Engineer: How does a small helical binder cover a sheet of hydrophobic side chains with polar and acidic groups among them? The target is a bacterial enzyme related to lactoylglutathione lyase.

Target: MSNNNFTNIVSVLHVNDFDGAVEWYAKWLGRKPDVTPDEGIAEWQLAENAWIQVSVAPDLSLAGKSFVVCGVRDIEVQRAVCQDAGVTASETQDLGFVKLAQVCDPAGNTVMFVQEM

Starting minibinder: SPNMEELLAIIQKAAPILPVEAMTELIGFIANRQEEEEIEEAGGEENYEEIAEMFAEMREEAQAEIARVANQ

Structure prediction before any mutation:
Amino acid sequence: MSNNNFTNIVSVLHVNDFDGAVEWYAKWLGRKPDVTPDEGIAEWQLAENAWIQVSVAPDLSLAGKSFVVCGVRDIEVQRAVCQDAGVTASETQDLGFVKLAQVCDPAGNTVMFVQEM
Amino acid sequence: SPNMEELLAIIQKAAPILPVEAMTELIGFIANRQEEEEIEEAGGEENYEEIAEMFAEMREEAQAEIARVANQ
Repeated sequence: MSNNNFTNIVSVLHVNDFDGAVEWYAKWLGRKPDVTPDEGIAEWQLAENAWIQVSVAPDLSLAGKSFVVCGVRDIEVQRAVCQDAGVTASETQDLGFVKLAQVCDPAGNTVMFVQEM
Repeated sequence: SPNMEELLAIIQKAAPILPVEAMTELIGFIANRQEEEEIEEAGGEENYEEIAEMFAEMREEAQAEIARVANQ
């Protein structure tokens, strides 16, 4: 058991079209948001103690500026899940210790998937 | 255990294909996971500050390498 005082982390993705973004994320995540804490905020739990939050930007110039890294067990499985959902994933880039692929949401945010080898 | 050689190798391989901001995020992700594993493997709380200091130094060195390769 960790002696860390932190309990979880939420990575925030600011968007300009909330409903469109929620639909886009739900497609490759395969489910509607796990939690909707307030109007204009939707969250999914990706792993134990790790969440992403899609929220409408308080100032639209802030939308699409986020870069989130998600660890995955198998990068090709994740790419296939995205492609099957109609979400374009980049080709896999092999950096030896890690493999990378990324998707770009409609607001311009980047979600990078990382497989540690 | 922390592996500075792996971080440097990733940076060198990423430099031609990722911008500095993306390399910084990628290296931060990897370092955070390695630190978490080291903390979990530690037997007692007395080791947590030493681990944190070690990873702070590793992050500084990694960031310097990112800057170095970005100028090539």

Analyst: It has to bury greasy surface without stranding polar groups. Every structure and binding outcome here is a computational prediction rather than a measurement. Each round is compared with the reference, the best design so far.

Engineer: Binder E45, in helix 3, grazes target N3. Is E45D deleterious?

Analyst: No, it is predicted to be neutral, so the reference stands. D45 makes no lasting contact, and there is probably little to lose.

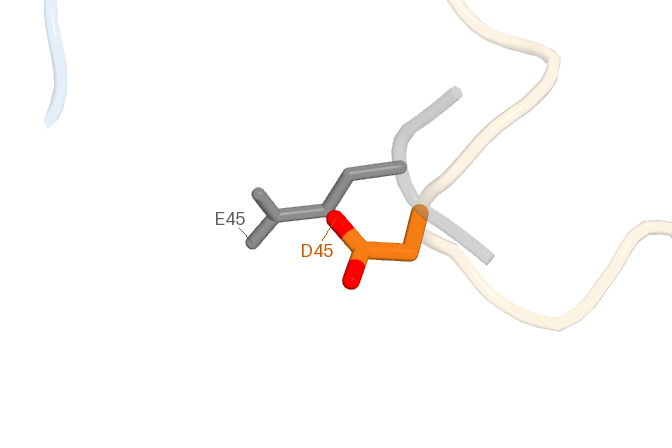
E45D, with the old binder laid onto the new pose, the old side chain gray and the new orange; target residues, otherwise blue, are too distant to draw. In every panel, a dashed line is a polar contact in that particular model; some don't hold up in repeat predictions, and the text doesn't count them.

Engineer: Binder F29, in helix 2, lies against target V69, C70, G71 and V114. Does F29Y improve binding?

Analyst: Yes, predicted binding improves, and the replacement is kept. Y29 still meets V69, G71 and V114, and adds a hydrogen bond to the G71 backbone, which plausibly explains the gain.

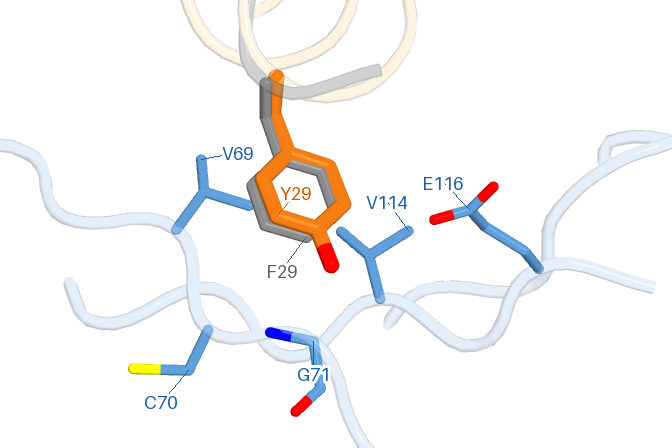
F29Y beside target V69, C70, G71, V114 and E116.

Engineer: Binder K13, in helix 1, rests on target L95. Is K13W likely to make the binder stickier?

Analyst: No, it is predicted to be less sticky. W13 hydrogen-bonds to target Q93 and touches L100, but binder I10, I17 and L26 each lose a contact. The bulky ring may unseat its neighbours.

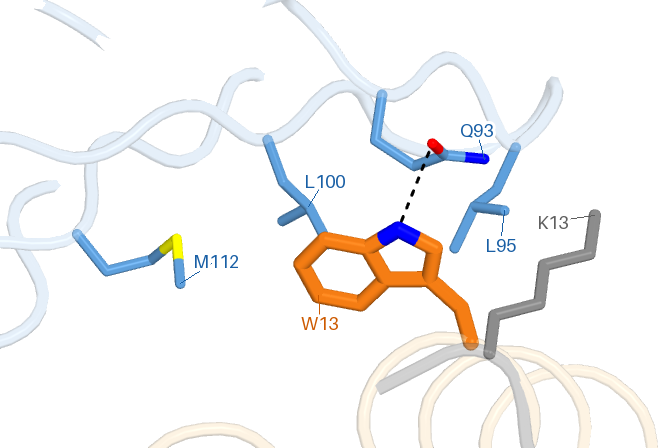
K13W near target Q93, L95, L100 and M112, with the old binder laid onto the new pose.

Engineer: Binder L26, in helix 2, contacts target M112 and V114. Is L26S deleterious?

Analyst: Yes, severely so in the prediction, and no reliable bound arrangement emerges. Serine is probably too small and polar for this hydrophobic patch.

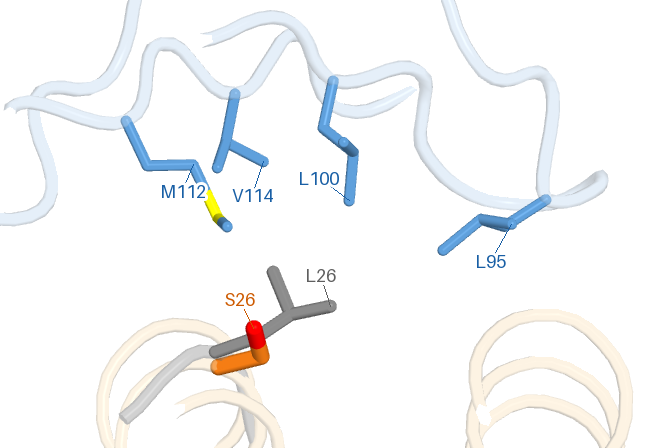
L26S laid onto the earlier pose, near target L95, L100, M112 and V114.

Engineer: Binder E6, in helix 1, leans on target F97. Does E6W improve on the reference?

Analyst: No, modelled binding declines. W6 also touches F97, so the contacts leave the decline unexplained.

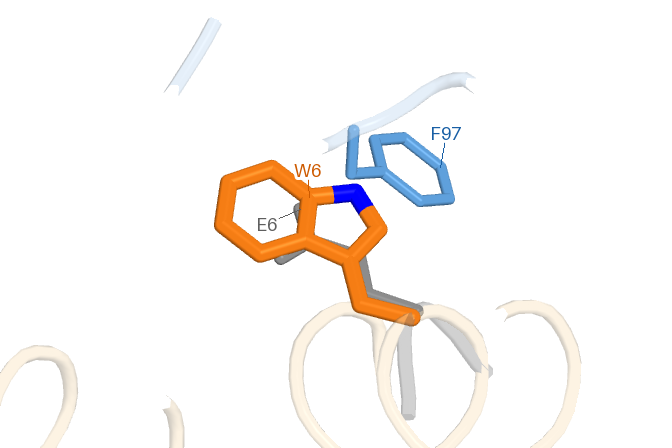
E6W beside target F97.

Engineer: At that same F97 contact, is E6K likely to be stickier?

Analyst: Yes, it is predicted to be stickier and joins the reference. K6 stays on F97, while binder I30 gains target E116. Positive charge may suit this acidic target, although K6 shows no salt bridge.

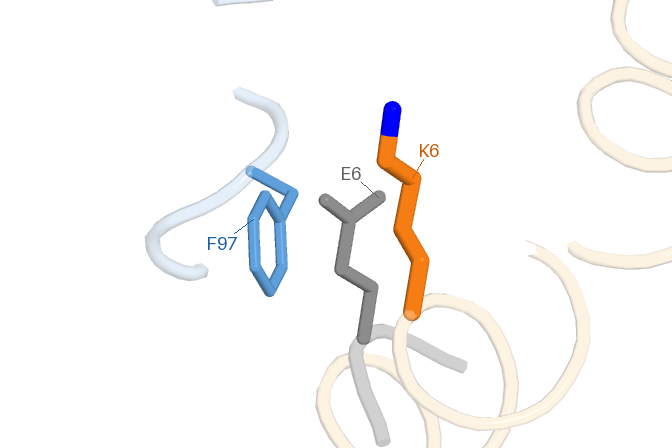
E6K beside target F97.

Engineer: Binder L18, in a loop, touches target M112. Is L18R deleterious?

Analyst: Yes, predicted binding falls sharply. The binder cannot be placed with confidence, perhaps because a charged group is costly to bury against methionine.

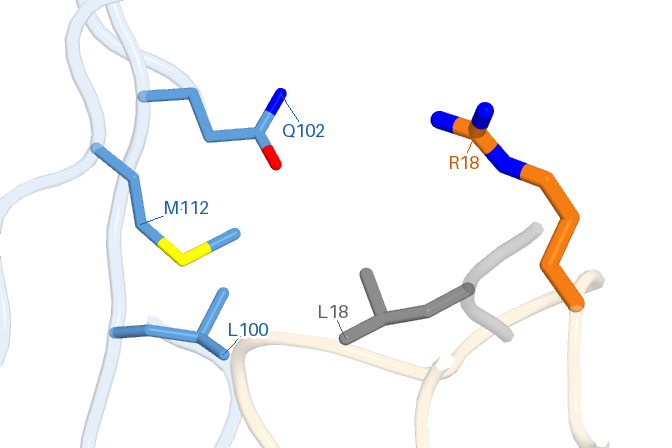
L18R laid onto the earlier pose, near target L100, Q102 and M112.

Engineer: Binder E25, in helix 2, lies on target F67. Does E25L improve binding?

Analyst: No, computed binding declines greatly. L25 keeps F67, but binder L26 loses target M112 and binder I39 gains target M1. The interface may shift, though that hardly explains so large a loss.

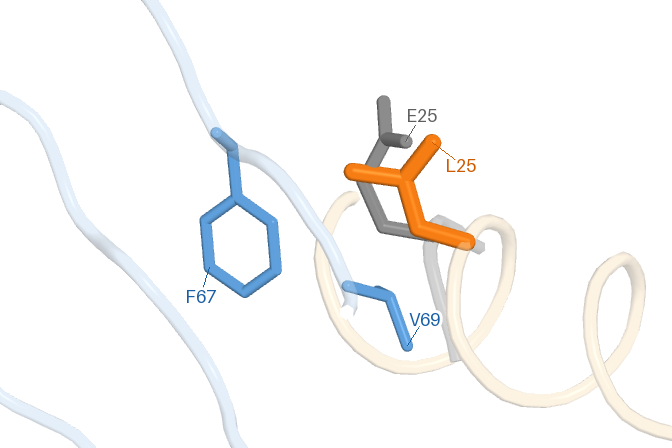
E25L beside target F67 and V69.

Engineer: Binder Y48, in helix 3, brushes target S2 and N3. Is Y48T likely to be stickier?

Analyst: No, expected binding is about unchanged, so Y48 stays. T48 has no stable contact, suggesting that the ring contributes little.

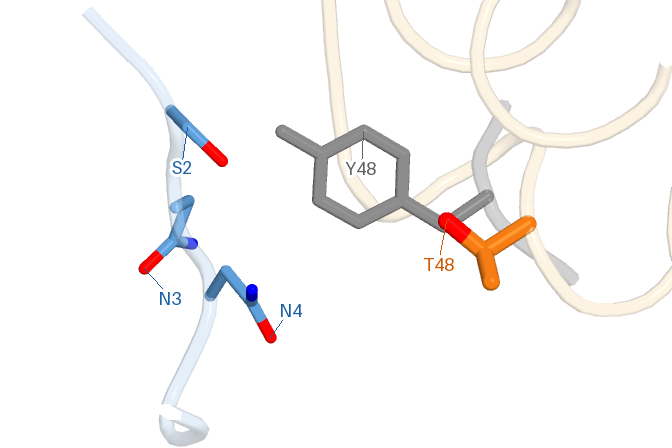
Y48T near target S2, N3 and N4.

Engineer: Binder K6 sits against target F97. Is K6R deleterious?

Analyst: No, it is predicted to be neutral, and lysine stays. R6 keeps the F97 contact and the positive charge, consistent with charge being useful here.

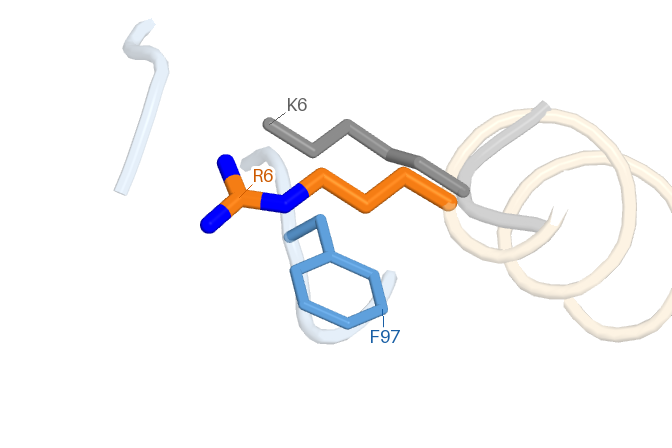
K6R beside target F97.

Engineer: Binder I30, in helix 2, meets target V98 and E116. Does I30P improve binding?

Analyst: No, predicted binding is far worse, with no dependable placement on the target. Proline lacks the backbone hydrogen that helices use for bonding, and probably distorts this one.

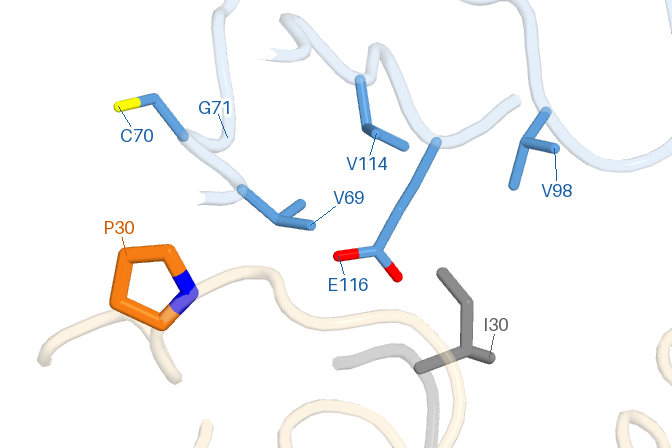
I30P laid onto the earlier pose, near target residues including V98, V114 and E116.

Engineer: Binder E45 still only skims target N3. Is E45Y likely to be stickier?

Analyst: No, modelled binding is much the same, so E45 remains. Y45 touches target N3 and N4 and hydrogen-bonds to N4, but holding a possibly mobile chain end may earn little.

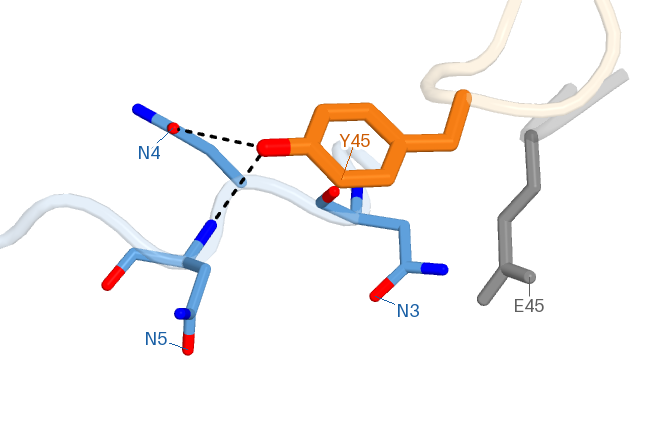
E45Y beside target N3, N4 and N5.

Engineer: Binder A22, in helix 2, presses on target F67. Is A22G deleterious?

Analyst: No, it is predicted to be advantageous and is carried forward. G22 only grazes target F67 and M112, but binder P19 and E21 now reach F67, and binder L18 reaches target L100. Removing the methyl may let this region settle closer, although binder L26 loses M112.

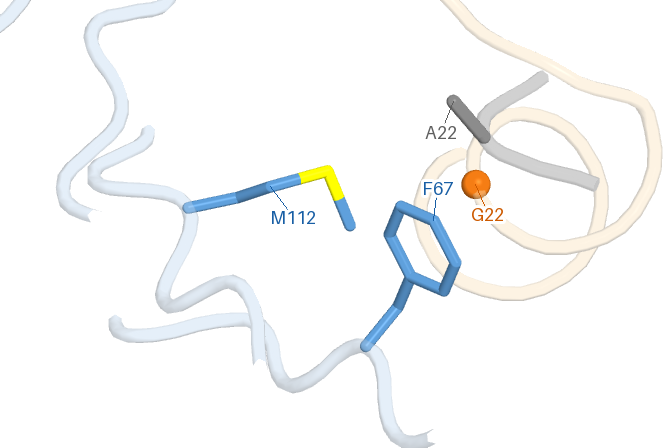
A22G beside target F67 and M112.

Engineer: Binder A67, in helix 3, has no persistent target contact. Does A67Q improve binding?

Analyst: No, computed binding is on a par, and the reference holds. Q67 likewise finds no lasting partner, which probably explains the tie.

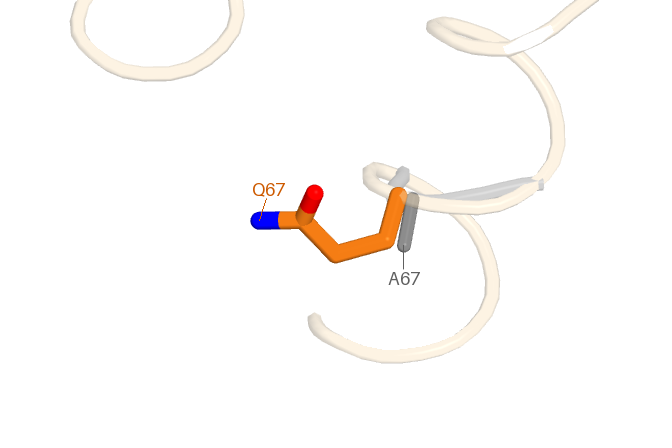
A67Q, with no target residue near enough to draw.

Engineer: Binder E21, in helix 2, now touches target F67. Is E21Y likely to be stickier?

Analyst: No, it is predicted to be far less sticky. Y21 keeps F67, and binder L26 and Y29 gain contacts, but binder K13, L18 and P19 lose target G96, L100 and F67, respectively. The ring may disturb the close fit around the binder's loop.

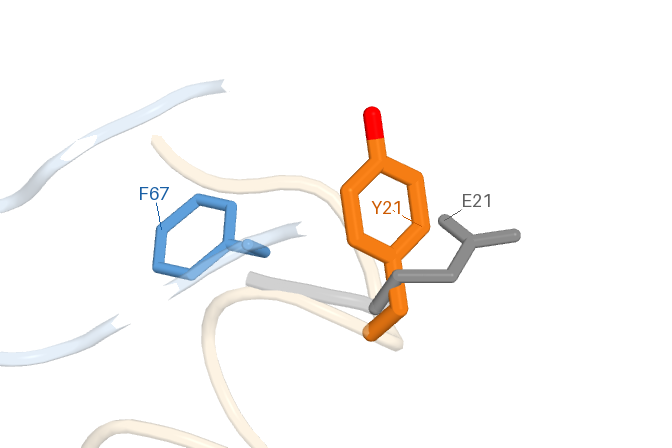
E21Y beside target F67.

Engineer: Binder I30 still rests on target V98 and E116. Is I30F deleterious?

Analyst: Yes, strongly so in the prediction. F30 keeps both and adds target V114, and binder L26 and Y29 also gain contacts. However, binder I10 loses target F97 and V98, and binder K13 loses target G96. The larger side chain may pry helix 1 away.

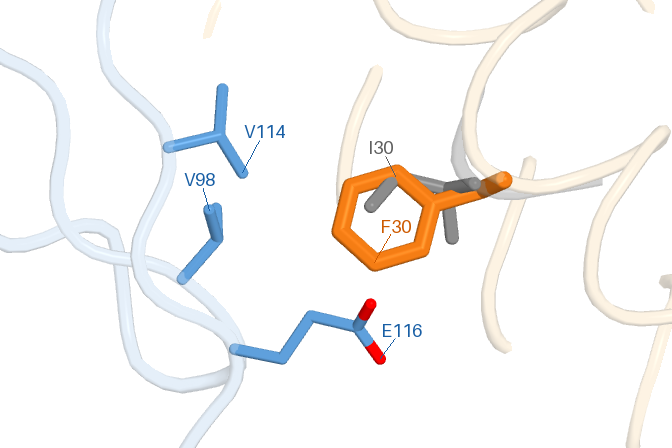
I30F beside target V98, V114 and E116.

Engineer: Which design ranks best overall?

Analyst: The one carrying E6K, A22G and F29Y, which has a confidently modelled interface and is predicted to bind far better than the start.

Its sequence: SPNMEKLLAIIQKAAPILPVEGMTELIGYIANRQEEEEIEEAGGEENYEEIAEMFAEMREEAQAEIARVANQ

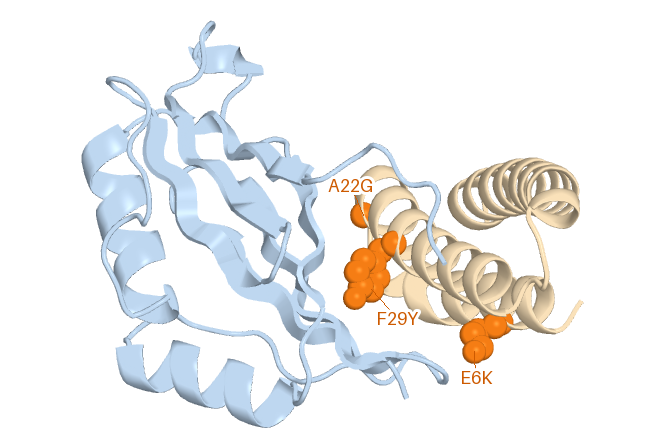
The final complex, with the target pale blue, the binder pale orange and side chains differing from the start as orange spheres.

Engineer: What does this target want from a binder?

Analyst: The predictions favor an aliphatic core, with binder L18 on target L100 and M112, binder L26 on target V114, and binder I30 on target V98. Over target V69 and V114, they prefer tyrosine to phenylalanine at binder position 29, although its hydrogen bond is not evident in the final model.

Around that core, they favor lysine or arginine at binder position 6 beside target F97, glycine at 22, and the existing glutamates at 21 and 25 beside target F67. Binder I10 contacts target F97 and V98, and binder R33 forms a salt bridge with target E116, but no round tests either.

The predictions argue against charge at binder position 18, a small polar residue at 26 and proline at 30. They also disfavor the aromatic replacements tried at 6, 13, 21 and 30, and leucine at 25, while those at 45, 48 and 67 change little. A close fit across helices 1 and 2 and their connecting loop appears to matter more than extra contacts from one large side chain.